Mutating a Minibinder against a Roadblock/LAMTOR2 Domain-Containing Protein

The target is a Roadblock/LAMTOR2 domain-containing protein from Pinguiochrysidaceae, and the sequence shown may be one domain of it.

Target sequence: MASCCERKSGMVPDAKDLLREKLAQIGSIFPGYSVACILDCGGEVIVHTGTKDIDGDLPSAISSLQLAAGQFASHLSQTDCPAIHVSGDKVMFSCYELDANLLAVYSDTTVDTFDMVAKDEEVRTKLLVELRLMLQNLHRVP

Starting binder, a minibinder: RIDLYIPLKNNEDYQYVRITAETEDGRIKYKASRYKYEDGEYEEYEEYEGDEEEYEFEDEDELELFIELLAELFEDLRDYGIKL

Backbone model:
């Protein structure tokens, strides 16, 4: 079940640069974004970009929350729980499941999360498919 | 106050669940709503309410466990500026 935990840790530098460019593109569609990052199955940051760094235990907490949401969706007899969006008083984040990885985007803003979820679905879907394909190619063995 | 949105997708429809947690008079109150997408808009069609001591859902044992897990995770998220 935890096959994603067998993951590589040494991504080549050129691959990280490509991912950072894509992350910046994705982050720019989130109002007030400050960090976009990719996590592995254990919640460790593989790569990130933006105006802030990722601190401490936050990536691990986000990974656990995504897992809990998946379990909750299973109880609702749903077949897919591709994302979570969390907003508080001063910050918000979105987390998307990409096979063995997670994408997390943080924003320093209090925008209406419902509008964000509803408005950007089509753009997010296209960009996420592209990111998923990039990650699949980077995980391939020659 | 913390809002958690969980988009769900099945063979027929886009839906999402919204879980709101906030502090009122020193207690944590939870509200869970289900929405579906129709004609370009999301419409609420199912709503549940409760608090940390009194909530009622059809499948209580498993939903209660999920809420307890969320409460623990929300404590961690508060340290990063996401507040109840």
């Amino acid at each position: 079940m935890a096959s994603c935990c067998e993951r590589k840790s040494g991504m080549v530098p050129d691959a990280k640069d490509l991912l950072r460019e894509k992350l910046a593109q994705i982050g720019s569609i989130f109002p007030g974004y400050s960090v976009a990052c990719i996590l592995d199955c254990g919640g460790e940051v593989i790569v990130h970009t933006g105006t802030k760094d990722i601190d401490g235990d936050l990536p691990s907490a986000i990974s656990s929350l995504q897992l809990a949401a998946g379990q909750f969706a299973s109880h609702l007899s749903q077949t897919d729980c591709p994302a979570i969006h969390v907003s508080g008083d001063k910050v918000m984040f979105s987390c998307y499941e990409l096979d063995a990885n997670l994408l997390a985007v943080y924003s320093d803003t209090t925008v209406d999360t419902f509008d964000m979820v509803a408005k950007d679905e089509e753009v997010r879907t296209k960009l996420l498919v592209e990111l998923r394909l990039m990650l699949q190619n980077l995980h391939r063995v020659p | 106050r913390i809002d958690l949105y969980i988009p769900l997708k099945n063979n027929e429809d886009y839906q999402y669940v919204r879980i709101t947690a906030e502090t009122e008079d020193g207690r944590i109150k939870y509200k869970a709503s289900r929405y579906k997408y129709e004609d370009g808009e999301y419409e609420e069609y199912e709503e549940y309410e409760g608090d940390e001591e009194e909530y009622e859902f059809e499948d209580e044992d498993e939903l209660e466990l999920f809420i307890e897990l969320l409460a623990e995770l929300f404590e961690d998220l508060r340290d990063y500026g996401i507040k109840l």

Both the structures and the outcomes described here are computed, and no affinity has been measured.

The first mutant carries two mutations in helix 1 of the binder, Phe66 to Gly and Leu70 to Ile. If both are applied to the parent sequence, here the starting design, binding is predicted to stay flat. Phe66 lies against the target's Ala68, Ala69 and Phe72, and Gly66 keeps only a faint touch on Phe72. Leu70 grazes the target's Leu65, and Ile70 has no lasting contact. Binder Tyr80 also loses Asp55 and Leu58, while binder Ile6 gains Pro82. The lost contacts alone would suggest a penalty, so they do not explain the level result.

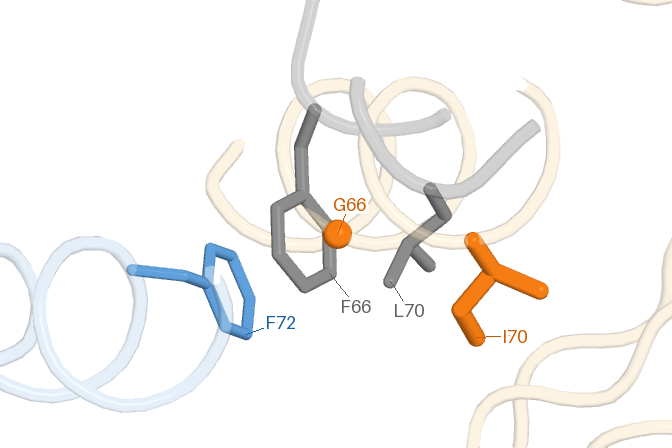
Phe66 to Gly and Leu70 to Ile, with the old side chains in gray, the new ones in orange and the target's Phe72 in blue. In every panel, a dashed line is a polar contact in that particular model; the description keeps to bonds found in a majority of the models.

The next mutant combines Tyr5 to Gln in strand 1 with Glu62 to Pro in helix 1. Against the target, this form is expected to perform on a par with the parent sequence. Tyr5 pairs its backbone with that of the target's His85 and lays its ring near His85, Thr113 and Phe114. Glu62 rests against the target's His75. In the mutant, neither new residue is placed reliably enough for its contacts to be read, so the model offers no explanation.

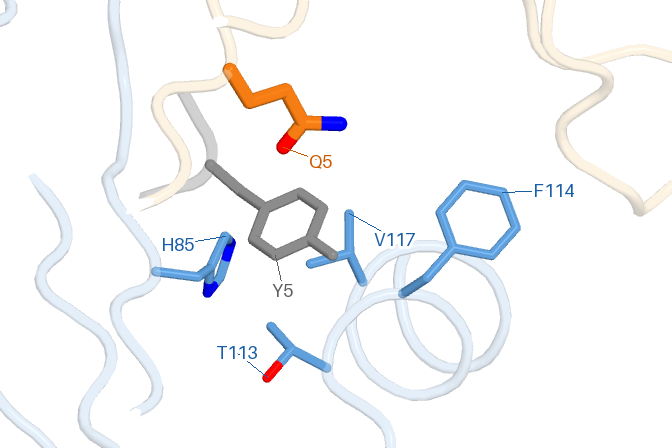
Tyr5 to Gln, shown with the target's His85, Thr113, Phe114 and Val117.

Asp3 to Glu changes a residue near the start of strand 1. For this mutant, the interface with the target is predicted to bind no differently. Asp3 forms a backbone-to-backbone hydrogen bond with the target's Ser87, and Glu3 forms the same one. The binder's Lys9 also gains a hydrogen bond from its backbone to the target's Gln78. Glutamate has the same charge as aspartate and is only slightly longer, which probably makes this a mild mutation.

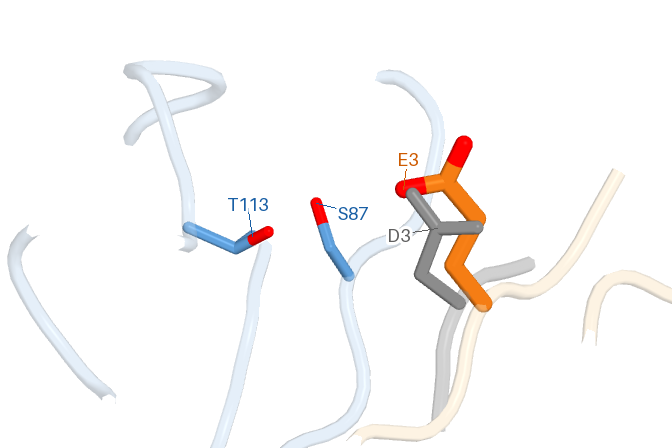
Asp3 to Glu, shown with the target's Ser87 and Thr113.

Phe66 to Leu returns to the middle of helix 1. Placed in the parent sequence, it is predicted to leave binding to the target where it was. The phenylalanine rests on the target's Ala68, Ala69 and Phe72, whereas the smaller leucine only brushes Ala68 and Phe72. Binder Leu69 loses Ala68, and binder Tyr80 loses Asp55. Contact is thinner, yet the prediction does not register a cost, and the contacts do not say why.

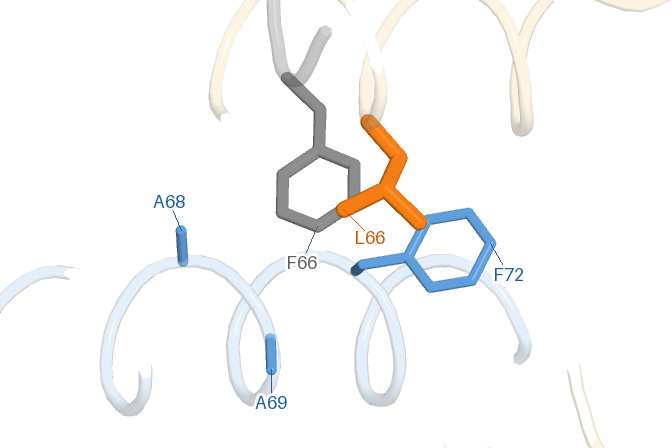
Phe66 to Leu, shown with the target's Ala68, Ala69 and Phe72.

Leu73 to Ile sits further along the same helix. After this mutation, the binder is expected to show parity in affinity with the parent sequence. Leu73 touches the target's Leu65, and so does Ile73. The two side chains are equally greasy and equal in size, differing only in where they branch, which fits the level outcome.

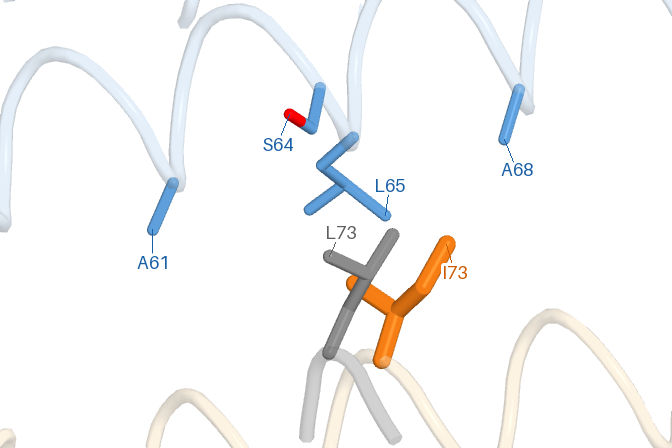
Leu73 to Ile, shown with the target's Ala61, Ser64, Leu65 and Ala68.

Asp3 to Gln and Tyr5 to His are made together in strand 1. Scoring the pair suggests unchanged binding to the target. Gln3 keeps the backbone pairing with the target's Ser87, and His5 keeps the one with His85. The histidine still meets Thr113 and Phe114, exchanging side-chain contact with His85 for contact with Val117. The binder's Arg1 adds a hydrogen bond from its backbone to the target's Asp89. The preserved backbone pairing may be what lets the strand accept both changes.

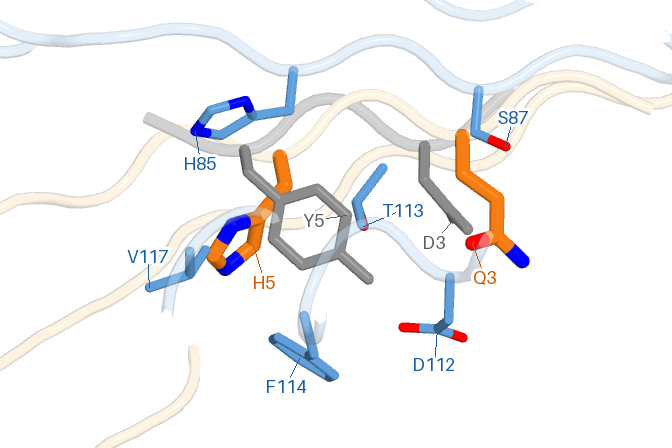
Tyr5 to His and Asp3 to Gln, shown with the target's His85, Ser87, Asp112, Thr113, Phe114 and Val117.

Lys9 to Arg falls at the far end of strand 1. If it is applied to the parent sequence, binding is predicted to stay flat. Lys9 makes only marginal contact with the target's Gln78 and Thr79, and Arg9 does the same. Both side chains are long and positively charged, so a level result is unsurprising.

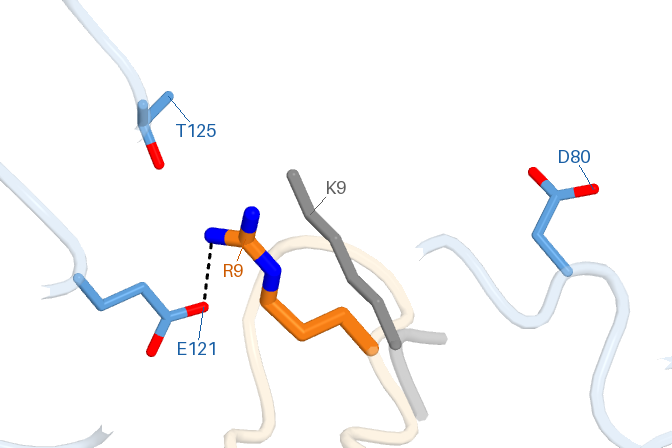
Lys9 to Arg, shown with the target's Asp80, Glu121 and Thr125.

Phe66 to Leu now appears alongside Tyr80 to Met, which lies in the loop after helix 1. Against the target, the double mutant is predicted to perform on a par with the parent sequence. Leu66 keeps Phe72 but not Ala68 or Ala69. Tyr80 touches the target's Asp57, Leu58 and Asp55, while Met80 touches Asp57 and Ala61. Elsewhere, binder Glu62 gains Leu76 and binder Leu65 gains His75. These new contacts may make up for those lost.

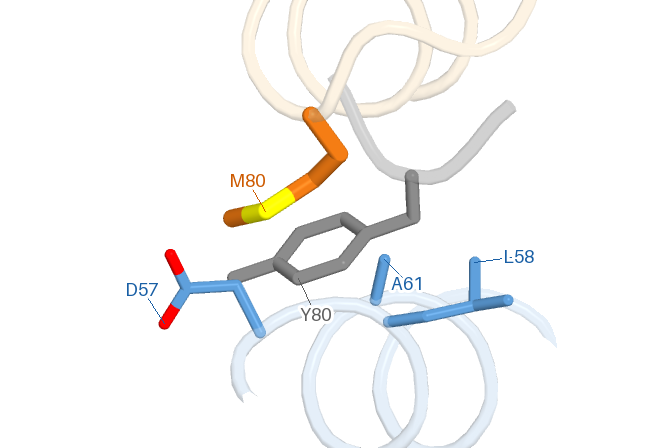
Tyr80 to Met, shown with the target's Asp57, Leu58 and Ala61.

Leu63 to Ile is a mutation in helix 1, on the side facing the target. For this mutant, the interface is modelled as binding no differently. Leu63 rests against the target's Phe72, and Ile63 does too. One greasy side chain replaces another of the same size, which probably accounts for the result.

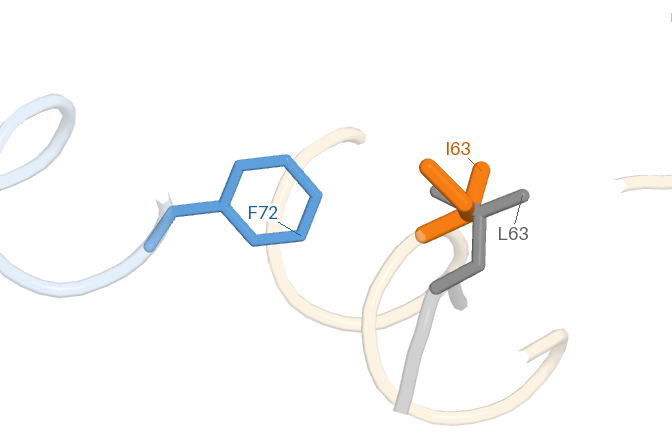
Leu63 to Ile, shown with the target's Phe72.

Leu4 to Ile makes the same kind of exchange in strand 1. Placed in the parent sequence, it is predicted to leave binding to the target where it was. Leu4 sits against the target's Ile84. The position of Ile4 is too uncertain to read, so its contacts cannot be compared, although the close chemical match makes parity reasonable.

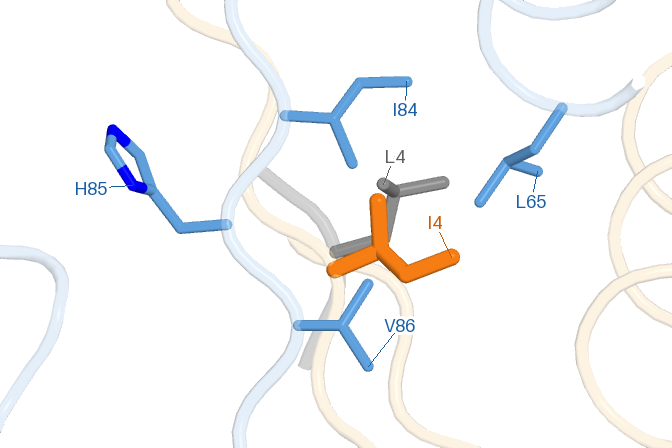
Leu4 to Ile, shown with the target's Leu65, Ile84, His85 and Val86.

Pro7 to Ile, in the middle of strand 1, is paired with Leu73 to Ile in helix 1. After these mutations, the binder is expected to show a large gain in affinity over the parent sequence. Pro7 touches only the target's Ala83. Ile7 reaches Pro82, Ala83 and His85, and also forms a backbone-to-backbone hydrogen bond with Ala83. Ile73 meets Ser64 as well as Leu65. Binder Lys9 now pairs its backbone with that of Asp80 and touches Pro82, and binder Leu8 gains Thr79, while binder Leu4 loses Ile84. Proline is a poor fit for strand pairing, so its removal is a likely contributor. Leu73 to Ile was level when made alone, but Pro7 to Ile has not been tested alone, so the pair shares the credit. Both mutations are carried forward into the new parent sequence.

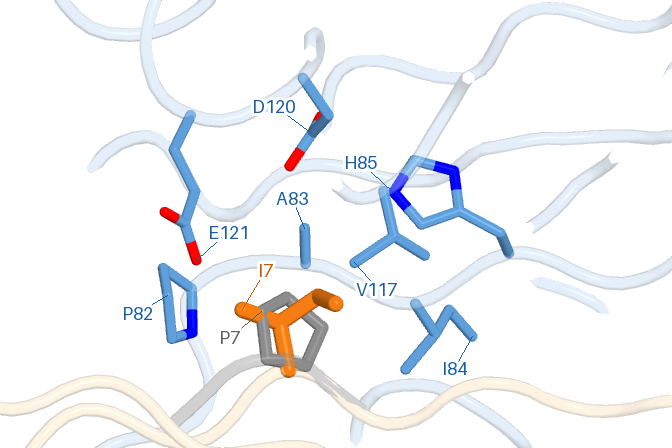
Pro7 to Ile, shown with the target's Pro82, Ala83, Ile84, His85, Val117, Asp120 and Glu121.

Asn10 to His lies just beyond Lys9 in strand 1. Scoring this mutation suggests unchanged binding to the target. Asn10 barely meets the target's Ser77, Gln78 and Thr79. The side chain of His10 hydrogen-bonds to the backbone of Ser77 and Gln78 and to Thr79, and it also rests on Gln78. Meanwhile, binder Ile6 loses Phe72, binder Leu8 loses Leu76, and the side chain of binder Tyr80 loses a hydrogen bond to the backbone of Asp55. The gains and losses may cancel.

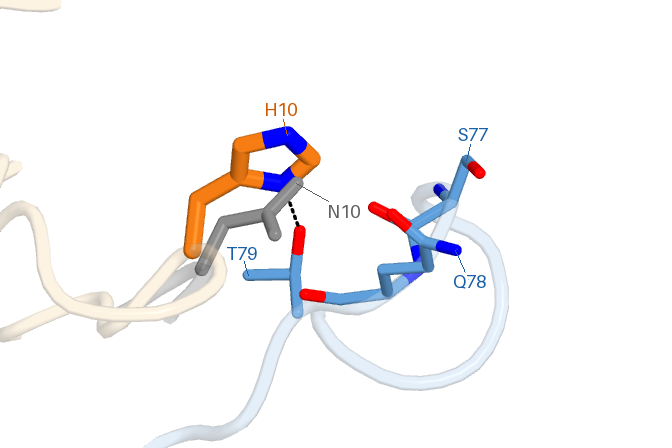
Asn10 to His, shown with the target's Ser77, Gln78 and Thr79.

Ile82 to Phe is a mutation in the loop near the binder's C-terminus. If it is applied to the parent sequence, binding is predicted to go up by a large margin. Ile82 touches the target's Val91 and Phe93. Phe82 touches both of these and also Val86, Ser87, Gly88, Met92 and Tyr106. The hydrogen bond from the Tyr80 side chain to the backbone of Asp55 is lost. The larger, aromatic side chain probably helps by covering more of this mostly greasy patch. Phe82 joins Ile7 and Ile73 in the new parent sequence.

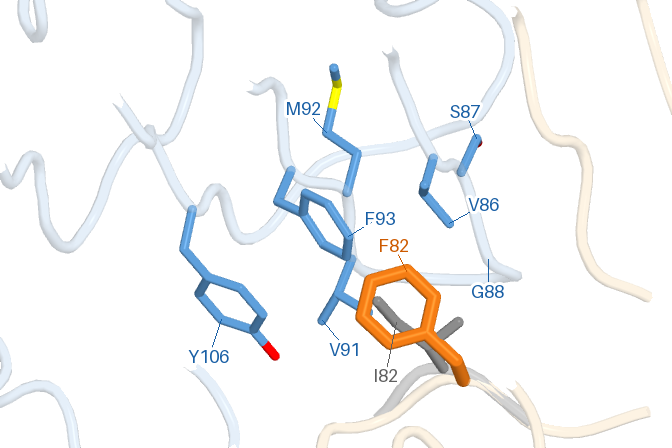
Ile82 to Phe, shown with the target's Val86, Ser87, Gly88, Val91, Met92, Phe93 and Tyr106.

Lys9 to Arg is tried again, now in the changed parent sequence. Against the target, the mutant is expected to perform on a par with it. Arg9 keeps the backbone pairing with the target's Asp80 and the contact with Pro82, and adds a salt bridge to Asp80. Binder Leu8 gains Phe72, and binder Asn10 gains Gln78 and a side-chain hydrogen bond to the backbone of Ser77, while binder Ile6 loses Ala69. Lysine carries the same positive charge, which may be why arginine brings no predicted advantage.

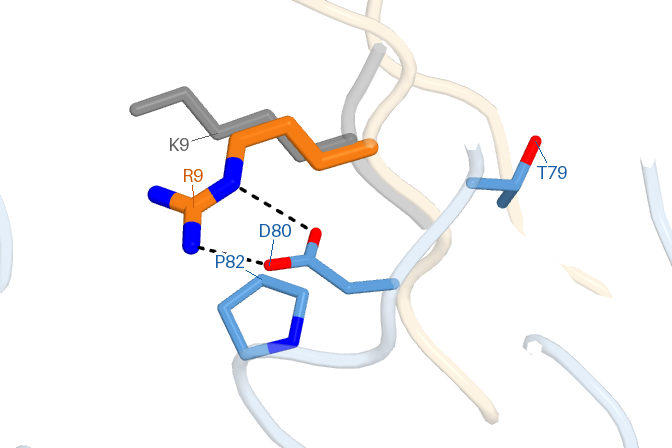
Lys9 to Arg in the later parent sequence, shown with the target's Thr79, Asp80 and Pro82.

Ile7 to Lys revisits the middle of strand 1. For this mutant, the interface with the target is predicted to bind no differently. Lys7 keeps the backbone hydrogen bond with the target's Ala83 and the contacts with Pro82 and Ala83, but loses His85. Binder Asn10 gains Thr79, and binder Tyr35 gains Phe114. The retained backbone bond may matter more here than a greasy side chain.

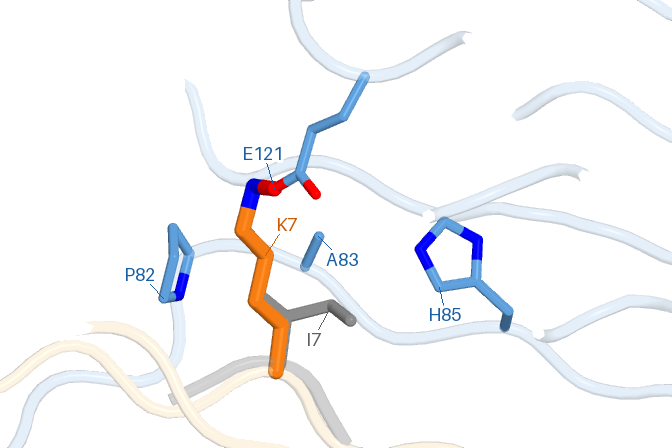
Ile7 to Lys, shown with the target's Pro82, Ala83, His85 and Glu121.

Leu69 to Lys in helix 1 is combined with Tyr80 to Leu in the following loop. Placed in the parent sequence, the pair is predicted to shift binding to the target unfavorably. Leu69 only grazes the target's Ala68, and Lys69 holds no steady contact. Tyr80 has more to lose: its side chain hydrogen-bonds to the backbone of Asp57 and Leu58 and touches both residues, and its own backbone hydrogen-bonds to Tyr106. Leu80 keeps none of this. That loss is a plausible cause, but the two mutations were not separated.

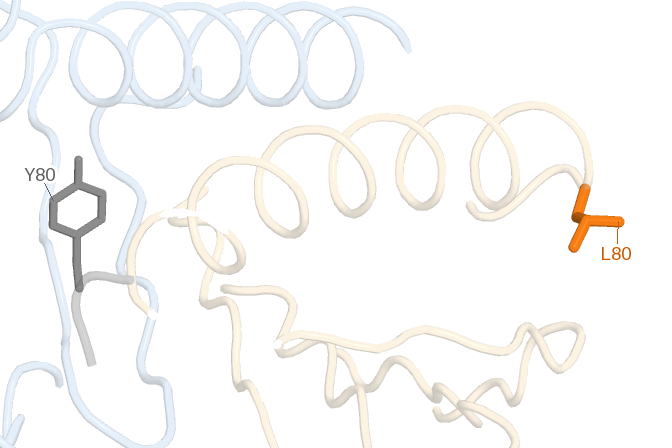
Tyr80 to Leu, with no target residue close enough to be drawn.

The best design overall is therefore the parent sequence carrying Pro7 to Ile, Leu73 to Ile and Ile82 to Phe, with a large predicted improvement over the starting binder.

Final binder: RIDLYIILKNNEDYQYVRITAETEDGRIKYKASRYKYEDGEYEEYEEYEGDEEEYEFEDEDELELFIELLAEIFEDLRDYGFKL

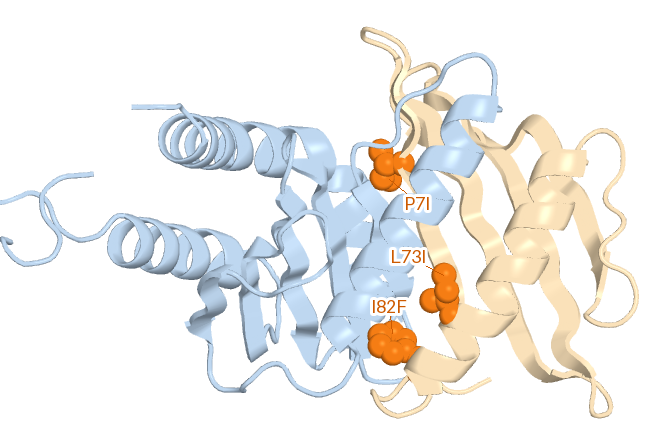
The whole final complex, with the target in pale blue, the binder in pale orange and the side chains that differ from the start as orange spheres.

What this target wants, as far as the predictions go, is a binder strand that pairs cleanly with its own. Binder residues 3, 5, 7 and 9 pair through their backbones with the target's Ser87, His85, Ala83 and Asp80. Their side chains look replaceable: Asp, Glu or Gln at 3, Tyr or His at 5, Ile or Lys at 7, and Lys or Arg at 9 all come out level, though some were tested only in pairs. Proline at 7 is best avoided, with the caution that its removal was tested only together with Leu73 to Ile.

The predictions most clearly favor a large aromatic side chain at 82, where phenylalanine alone outdoes isoleucine by spreading over the patch from Val86 to Tyr106. At 80, tyrosine is the safer choice. Methionine, which kept some contact, was level in an earlier double mutant, while leucine, which kept none, was in the pair that fell. Lysine at 69 shares that doubt.

Greasy side chains at 6, 8, 63, 66, 73 and 77 cover the target's helices and Phe93. Leucine and isoleucine are interchangeable at 63 and, when tested alone, at 73. Position 66 touches much but proves forgiving, since leucine there is level too. More contact, then, does not always mean a better prediction.